# Side-chain choices in a minibinder for a DUF739 protein

A protein surface that mixes exposed hydrophobic side chains with charges and free backbone groups poses a double problem: a binder must cover the greasy parts while giving partners to any polar groups it shields from water. The site considered here, on a bacterial DUF739 domain-containing protein, was such a surface.

Target sequence: MIDVAKLKGKIAEKGTSQVKLAKILNITPKTFYDKMKKGVFTNIEIEMLVKELDIKNPMEIFFAD

Starting design, a helical minibinder of 86 residues: MNPEKAARNAIAHVEREGSADLILRIMLRAAAAQPPDVRREMTRQTREAAREISGFDTRTPGGRRRQRRVLRRMLLSGARMIAAAA

Predicted complex (target, then binder):
Amino acid sequence: MIDVAKLKGKIAEKGTSQVKLAKILNITPKTFYDKMKKGVFTNIEIEMLVKELDIKNPMEIFFAD
Amino acid sequence: MNPEKAARNAIAHVEREGSADLILRIMLRAAAAQPPDVRREMTRQTREAAREISGFDTRTPGGRRRQRRVLRRMLLSGARMIAAAA
Repeated sequence: MIDVAKLKGKIAEKGTSQVKLAKILNITPKTFYDKMKKGVFTNIEIEMLVKELDIKNPMEIFFAD
Repeated sequence: MNPEKAARNAIAHVEREGSADLILRIMLRAAAAQPPDVRREMTRQTREAAREISGFDTRTPGGRRRQRRVLRRMLLSGARMIAAAA
């Protein structure tokens, strides 16, 4: 499960947006919203998000629960 | 946070993706954020787990079972070391 609140917090902290991140991942904003809701990103997508958002502890966001 | 549930979620992700590489890199990143003695031990354990996993044939149930065991041990040990260093 993804901790959506923490992920959204990182997005706001970095001054970016879900739409901009979707473009970086080469997916539509709708697909990005669906992946957040389902809590399923690929290895490549998680790595790109970790880099873009400078996430120090990805476990607490992407493998939460 | 429940380290047991986080480890199960991470292992499920590895089996969906067919590779442990992301989880191994995440643990190296977590180790880098720790005090020097914890960082060294977490890094050592993570590299050892990577070496063990590289020898498993994860196309087979036995290989996947061994991978799960190594990943679980590494993830829970790392969580304990981080908690003890806090």

Nothing here was measured; all structures and effects on binding were predicted. Each trial altered the working design, meaning the best design so far, and was compared with it. Residues belong to the binder unless marked as the target's.

## Trial 1: A10->Y

In the prediction, the A10->Y variant seemed to bind far less strongly than the starting design. A10, in helix 1, had rested against target F63, and with tyrosine no reliable complex could be modelled. The ring probably needed more room than the position offered.

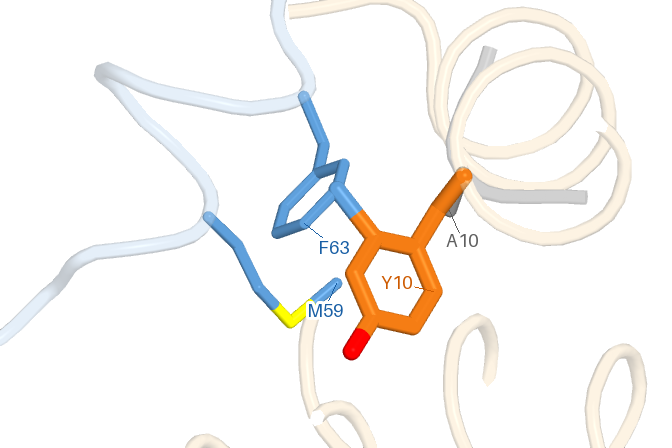
A10->Y beside target M59 and F63, with the old side chain gray, the new one orange and target residues blue. Throughout, dashed lines are the polar contacts of just the one model drawn; a bond that most other predictions lack is treated as absent in the text.

## Trial 2: S19->L

Given S19->L, the binder was expected to bind far worse. This loop serine had only grazed target N43, and the variant had no dependable binding geometry. So slight a contact did not explain so large a loss.

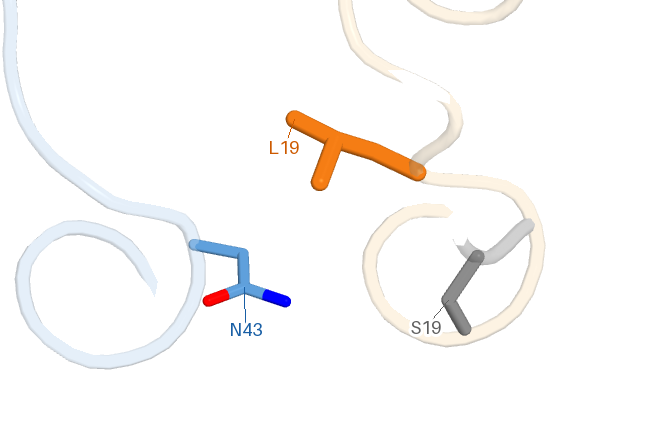
S19->L near target N43.

## Trial 3: R25->Y

R25->Y, compared with the working design, was predicted to reduce affinity. R25, in helix 2, had formed a salt bridge with target E47. Tyrosine lay against target E47 and V50 instead, while E17 lost its contact with target T42 and its hydrogen bond to the target N43 backbone. The added packing apparently did not repay the lost polar bonds.

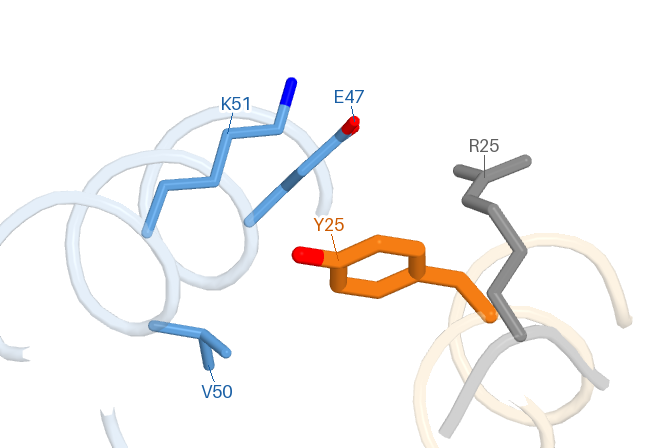
R25->Y with target E47, V50 and K51.

## Trial 4: A6->I

The A6->I change boosted predicted affinity and entered the working design. In helix 1, alanine had scarcely reached target M59 and F63, whereas isoleucine packed against both. I23 and M27 also met target M59, and N9 gained a hydrogen bond to the target F63 backbone. The larger aliphatic group plausibly filled a gap over this hydrophobic patch.

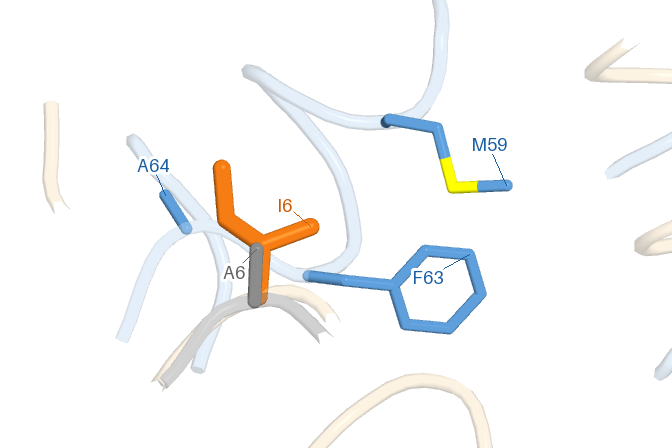
A6->I with target M59, F63 and A64.

## Trial 5: H13->R and E17->N

The variant with H13->R and E17->N appeared, as modelled, to bind less strongly than the working design. In helix 1, arginine kept histidine's contacts with target N43 and F63 and added a hydrogen bond to the target F41 backbone. N17 bonded to target N43 but lacked glutamate's backbone bond there and its packing against target T42 and N43. I6 also left target F63. This trial alone could not apportion the loss.

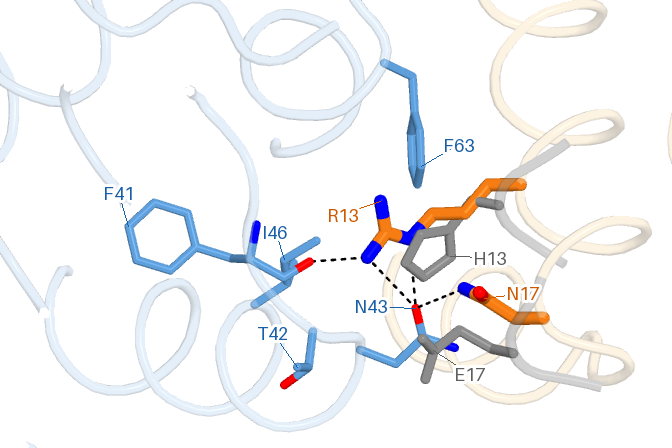
H13->R and E17->N with target F41, T42, N43 and F63.

## Trial 6: H13->Y

With H13->Y, the binder was predicted to bind far worse. Tyrosine still bonded to target N43 and touched target F63, and it reached target M1 as well. However, E17, one helical turn away, lost its whole hold on target T42 and N43, suggesting that the larger ring displaced its neighbour.

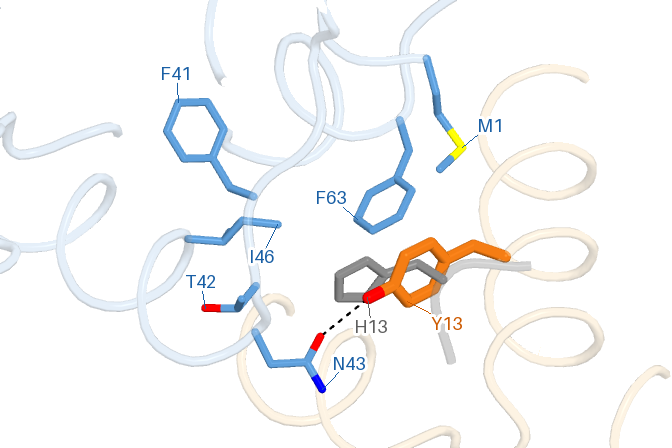
H13->Y with target M1, T42, N43 and F63.

## Trial 7: N9->D and L75->Y

Together, N9->D and L75->Y were predicted to reduce affinity sharply. N9 had hydrogen-bonded to the backbone of target F63 and D65, and L75, in helix 4, had touched target M59. The variant could not be placed with confidence. Aspartate may have been repelled by the target's acidic end, or tyrosine may have crowded the interface; neither was tested alone.

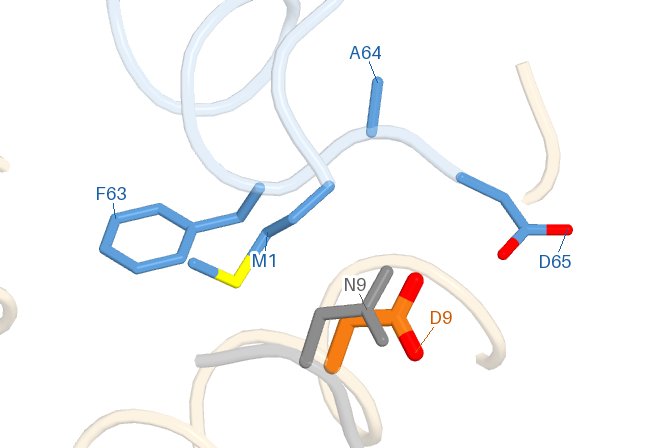
N9->D with target M1, F63, A64 and D65.

## Trial 8: E17->L

The E17->L change severely compromised computed affinity, leaving no credible bound arrangement. Glutamate had lain against target T42 and N43 and bonded to the latter's backbone. A leucine side chain cannot accept a hydrogen bond, so a polar anchor was probably lost.

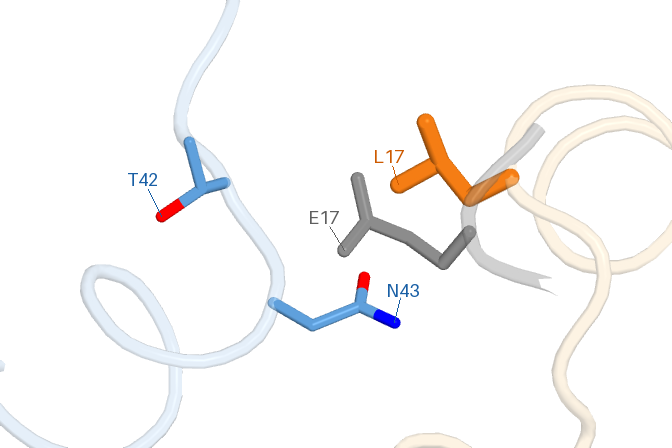
E17->L beside target T42 and N43.

## Trial 9: E17->N

The modelled E17->N variant seemed to bind less strongly than the working design. As in trial 5, asparagine bonded to target N43 without reproducing glutamate's packing or backbone bond. This change therefore carried a cost even without H13->R, suggesting that reach and charge mattered as well as polarity.

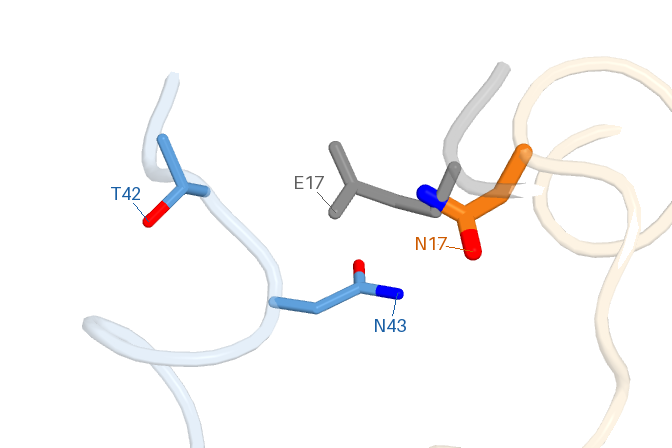
E17->N beside target T42 and N43.

## Trial 10: A30->R

Given A30->R, the binder was expected to bind worse. A30, in helix 2, had only brushed target K56 and N57, while arginine bonded to target N57 and lay against target M59. These gains did not explain the loss, though a positive charge near target K56 may have been unfavorable.

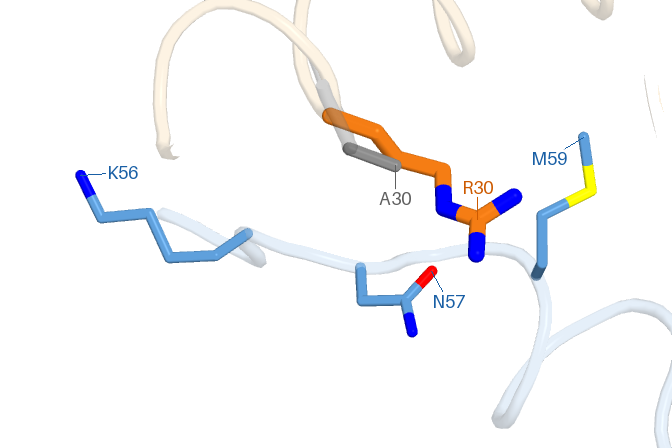
A30->R with target K56, N57 and M59.

## Trial 11: I6->V and A10->I

I6->V with A10->I was predicted to roughly preserve affinity, and the pair was not kept. V6 touched target F63 and D65 but gave up target M59, which I10 now reached alongside target F63. N9 lost its contacts with target F63. Gains and losses may have cancelled, and position 10 evidently tolerated isoleucine, at least beside a smaller neighbour.

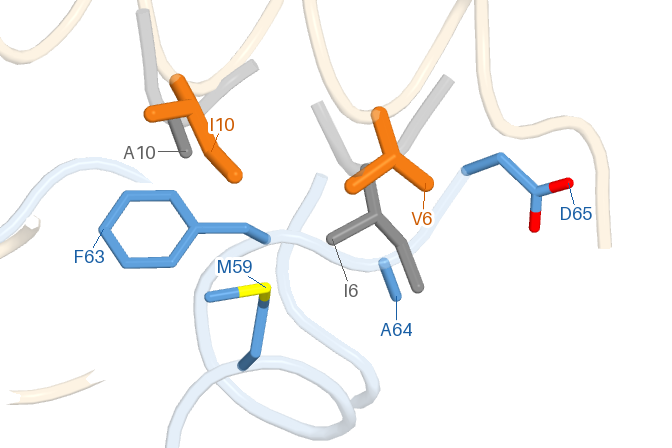
I6->V and A10->I with target M59, F63, A64 and D65.

## Trial 12: K5->R

The K5->R change left predicted affinity about the same, so lysine stayed. Both side chains reached from helix 1 to target D65, and arginine added a salt bridge. Ion pairs at an interface's edge compete with water, which may be why this one brought no clear benefit.

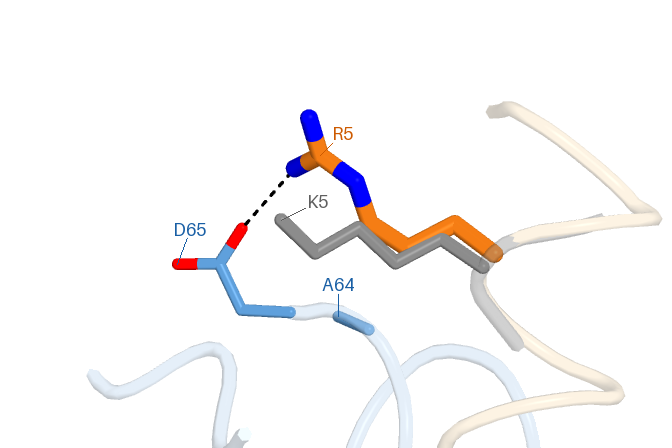
K5->R near target A64 and D65.

## Trial 13: I26->L and A30->D

The variant with I26->L and A30->D seemed, by prediction, to bind more strongly, and it became the working design. In helix 2, L26 retained the contacts with target P58 and M59 and added target F63. D30 settled against target N57 and M59 and bonded to the latter's backbone, while L75 lost touch with target M59. A carboxylate suits the exposed backbone NH groups at the start of a helix, where target M59 sat, but either change could have supplied the gain.

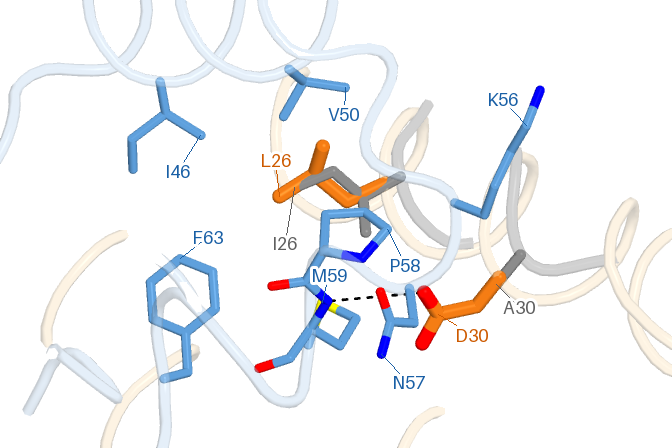
I26->L and A30->D with target N57, P58, M59 and F63.

## Trial 14: I23->F

With I23->F, the binder was expected to bind far worse. This helix 2 position exchanged contact with target F63 for contact with target M59, and K5 gained a salt bridge to target D65. The rigid ring may have fitted poorly, although the contacts did not account for the size of the loss.

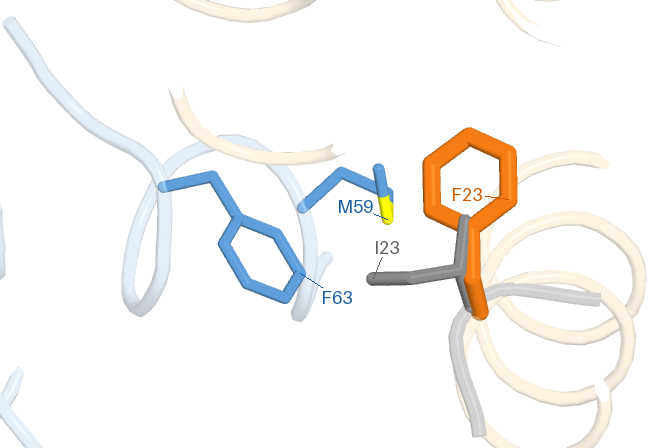
I23->F beside target M59 and F63.

## Trial 15: H13->F and R29->F

H13->F with R29->F was predicted to reduce affinity greatly. F13 lay against target T42, N43, I46 and F63 but lacked histidine's hydrogen bond. In helix 2, F29 kept arginine's packing against target V50 and P58 but lost the salt bridge to target D54 and the bond to the target I55 backbone. Both changes removed polar bonds, and either or both may have been responsible.

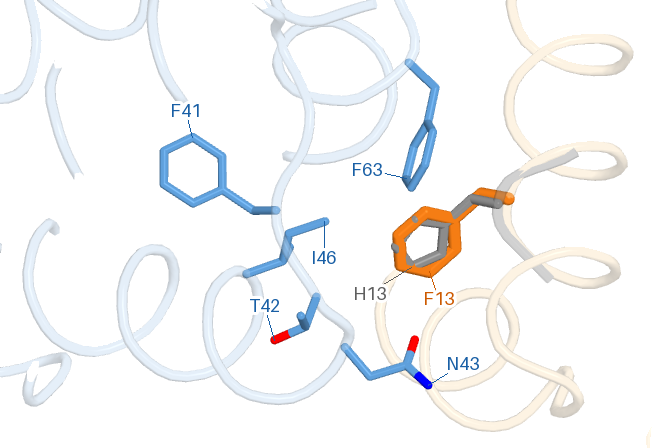
H13->F with target T42, N43, I46 and F63.

## Trial 16: L26->R and D30->A

The L26->R and D30->A changes badly compromised predicted affinity, and no trustworthy complex emerged. Arginine put a charge where leucine had met the nonpolar target P58, M59 and F63, while alanine removed the bond to the target M59 backbone. Burying a charge was a plausible cause, but it was not isolated.

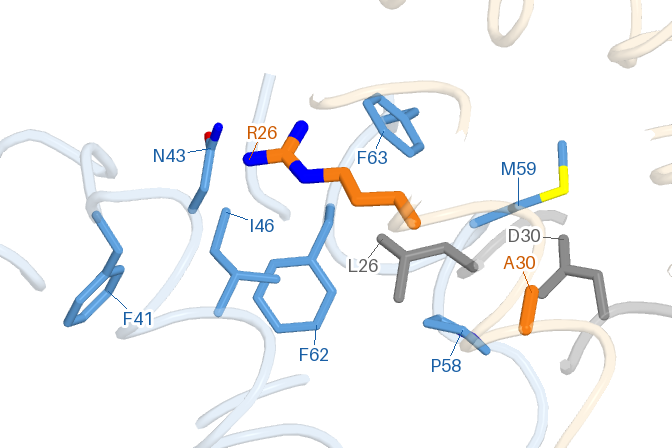
L26->R and D30->A with target I46, P58, M59 and F63.

## Trial 17: E17->D and L26->F

As modelled, the variant with E17->D and L26->F appeared to bind far less strongly. D17 kept the charge and bonded to target N43, but lost glutamate's packing and backbone bond. F26 added target I46, V50 and F62 to leucine's contacts. Aspartate may have been too short or the ring too bulky; in either case, wider contact did not ensure a better prediction.

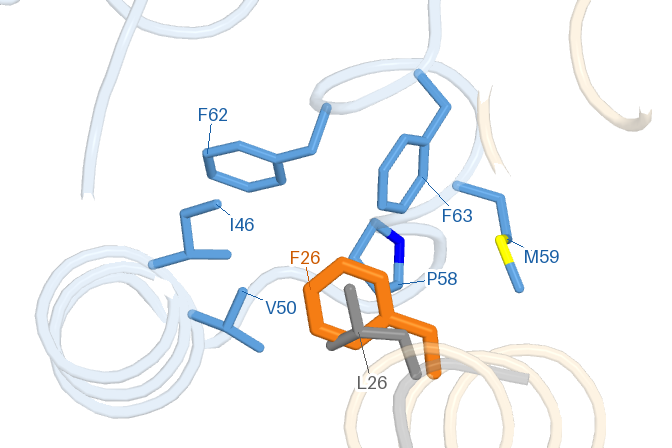
L26->F among target I46, V50, P58, M59, F62 and F63.

## Trial 18: A79->L

Given A79->L, the binder was predicted to bind far better, and the change was kept. A79, in helix 4, had made no lasting target contact. Leucine only grazed target M59, while D30 gained contact with target P58. These small differences hardly explained the gain; leucine may have braced the binder's helices behind the interface.

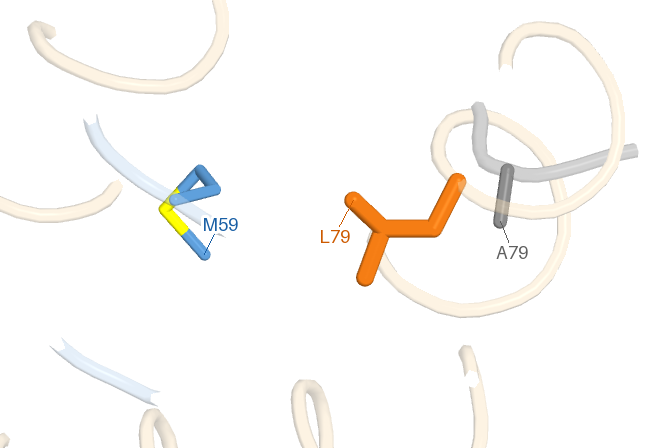
A79->L near target M59.

## Trial 19: I6->M and L79->Y

I6->M with L79->Y, compared with the working design, was predicted to reduce affinity. M6 kept isoleucine's contacts with target M59 and F63 but lost target E60, and Y79 pressed more fully against target M59. Meanwhile L26, M27 and D30 lost contact with target F63, M59 and P58, respectively. One or both changes probably disturbed the surrounding fit.

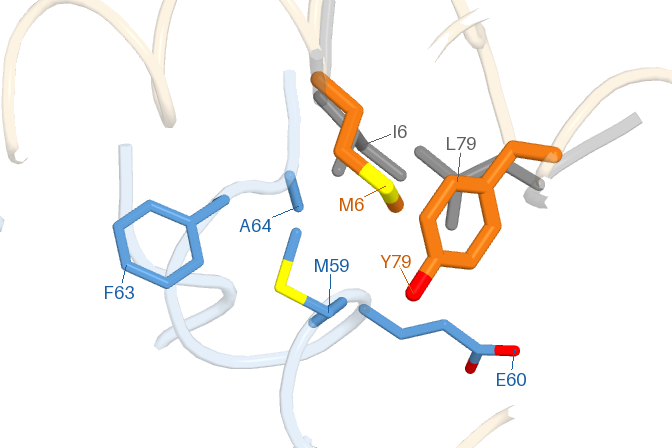
I6->M and L79->Y with target M59, E60, F63 and A64.

## The final design

The best design came from trial 18 and carried A6->I, I26->L, A30->D and A79->L. It was predicted to bind far better than the start, with a confidently modelled interface.

Final sequence: MNPEKIARNAIAHVEREGSADLILRLMLRDAAAQPPDVRREMTRQTREAAREISGFDTRTPGGRRRQRRVLRRMLLSGLRMIAAAA

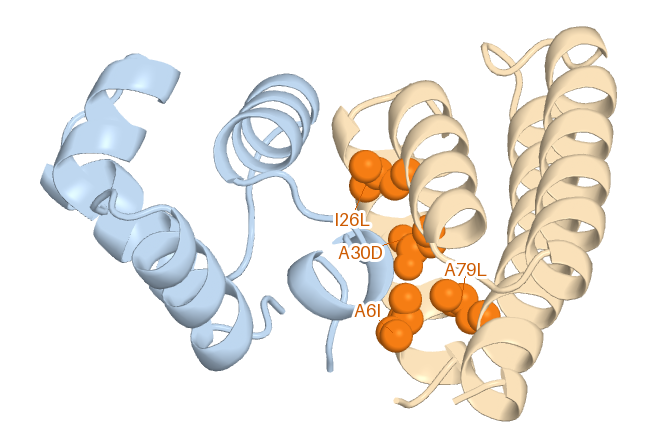
The final complex, with the target pale blue, the binder pale orange and side chains that differ from the start as orange spheres.

## What this target wants from a binder

The predictions favored a close, nonaromatic cover over target M59 and F63, supplied by I6, A10, I23, L26 and M27, with L79 at its margin. Beside it, L22 lay against target N43, I46 and E47.

Around this patch, they favored polar side chains of suitable reach: E17 for the target N43 backbone, H13 for target N43, and N9 for the backbone of target F63 and A64. R29 paired with target D54 and the target I55 backbone, and D30, favored together with L26, bonded to the target M59 backbone. Position 5 accepted lysine or arginine, and arginine fared better than tyrosine at 25.

The predictions argued against shortening E17 or making it nonpolar, and against leucine at 19, arginine at 30 and, on paired evidence only, arginine at 26 or aspartate at 9. Every variant that introduced phenylalanine or tyrosine fared worse, although several carried a second change. Overall, they favored adding moderate aliphatic bulk near the hydrophobic patch while keeping the surrounding hydrogen bonds intact.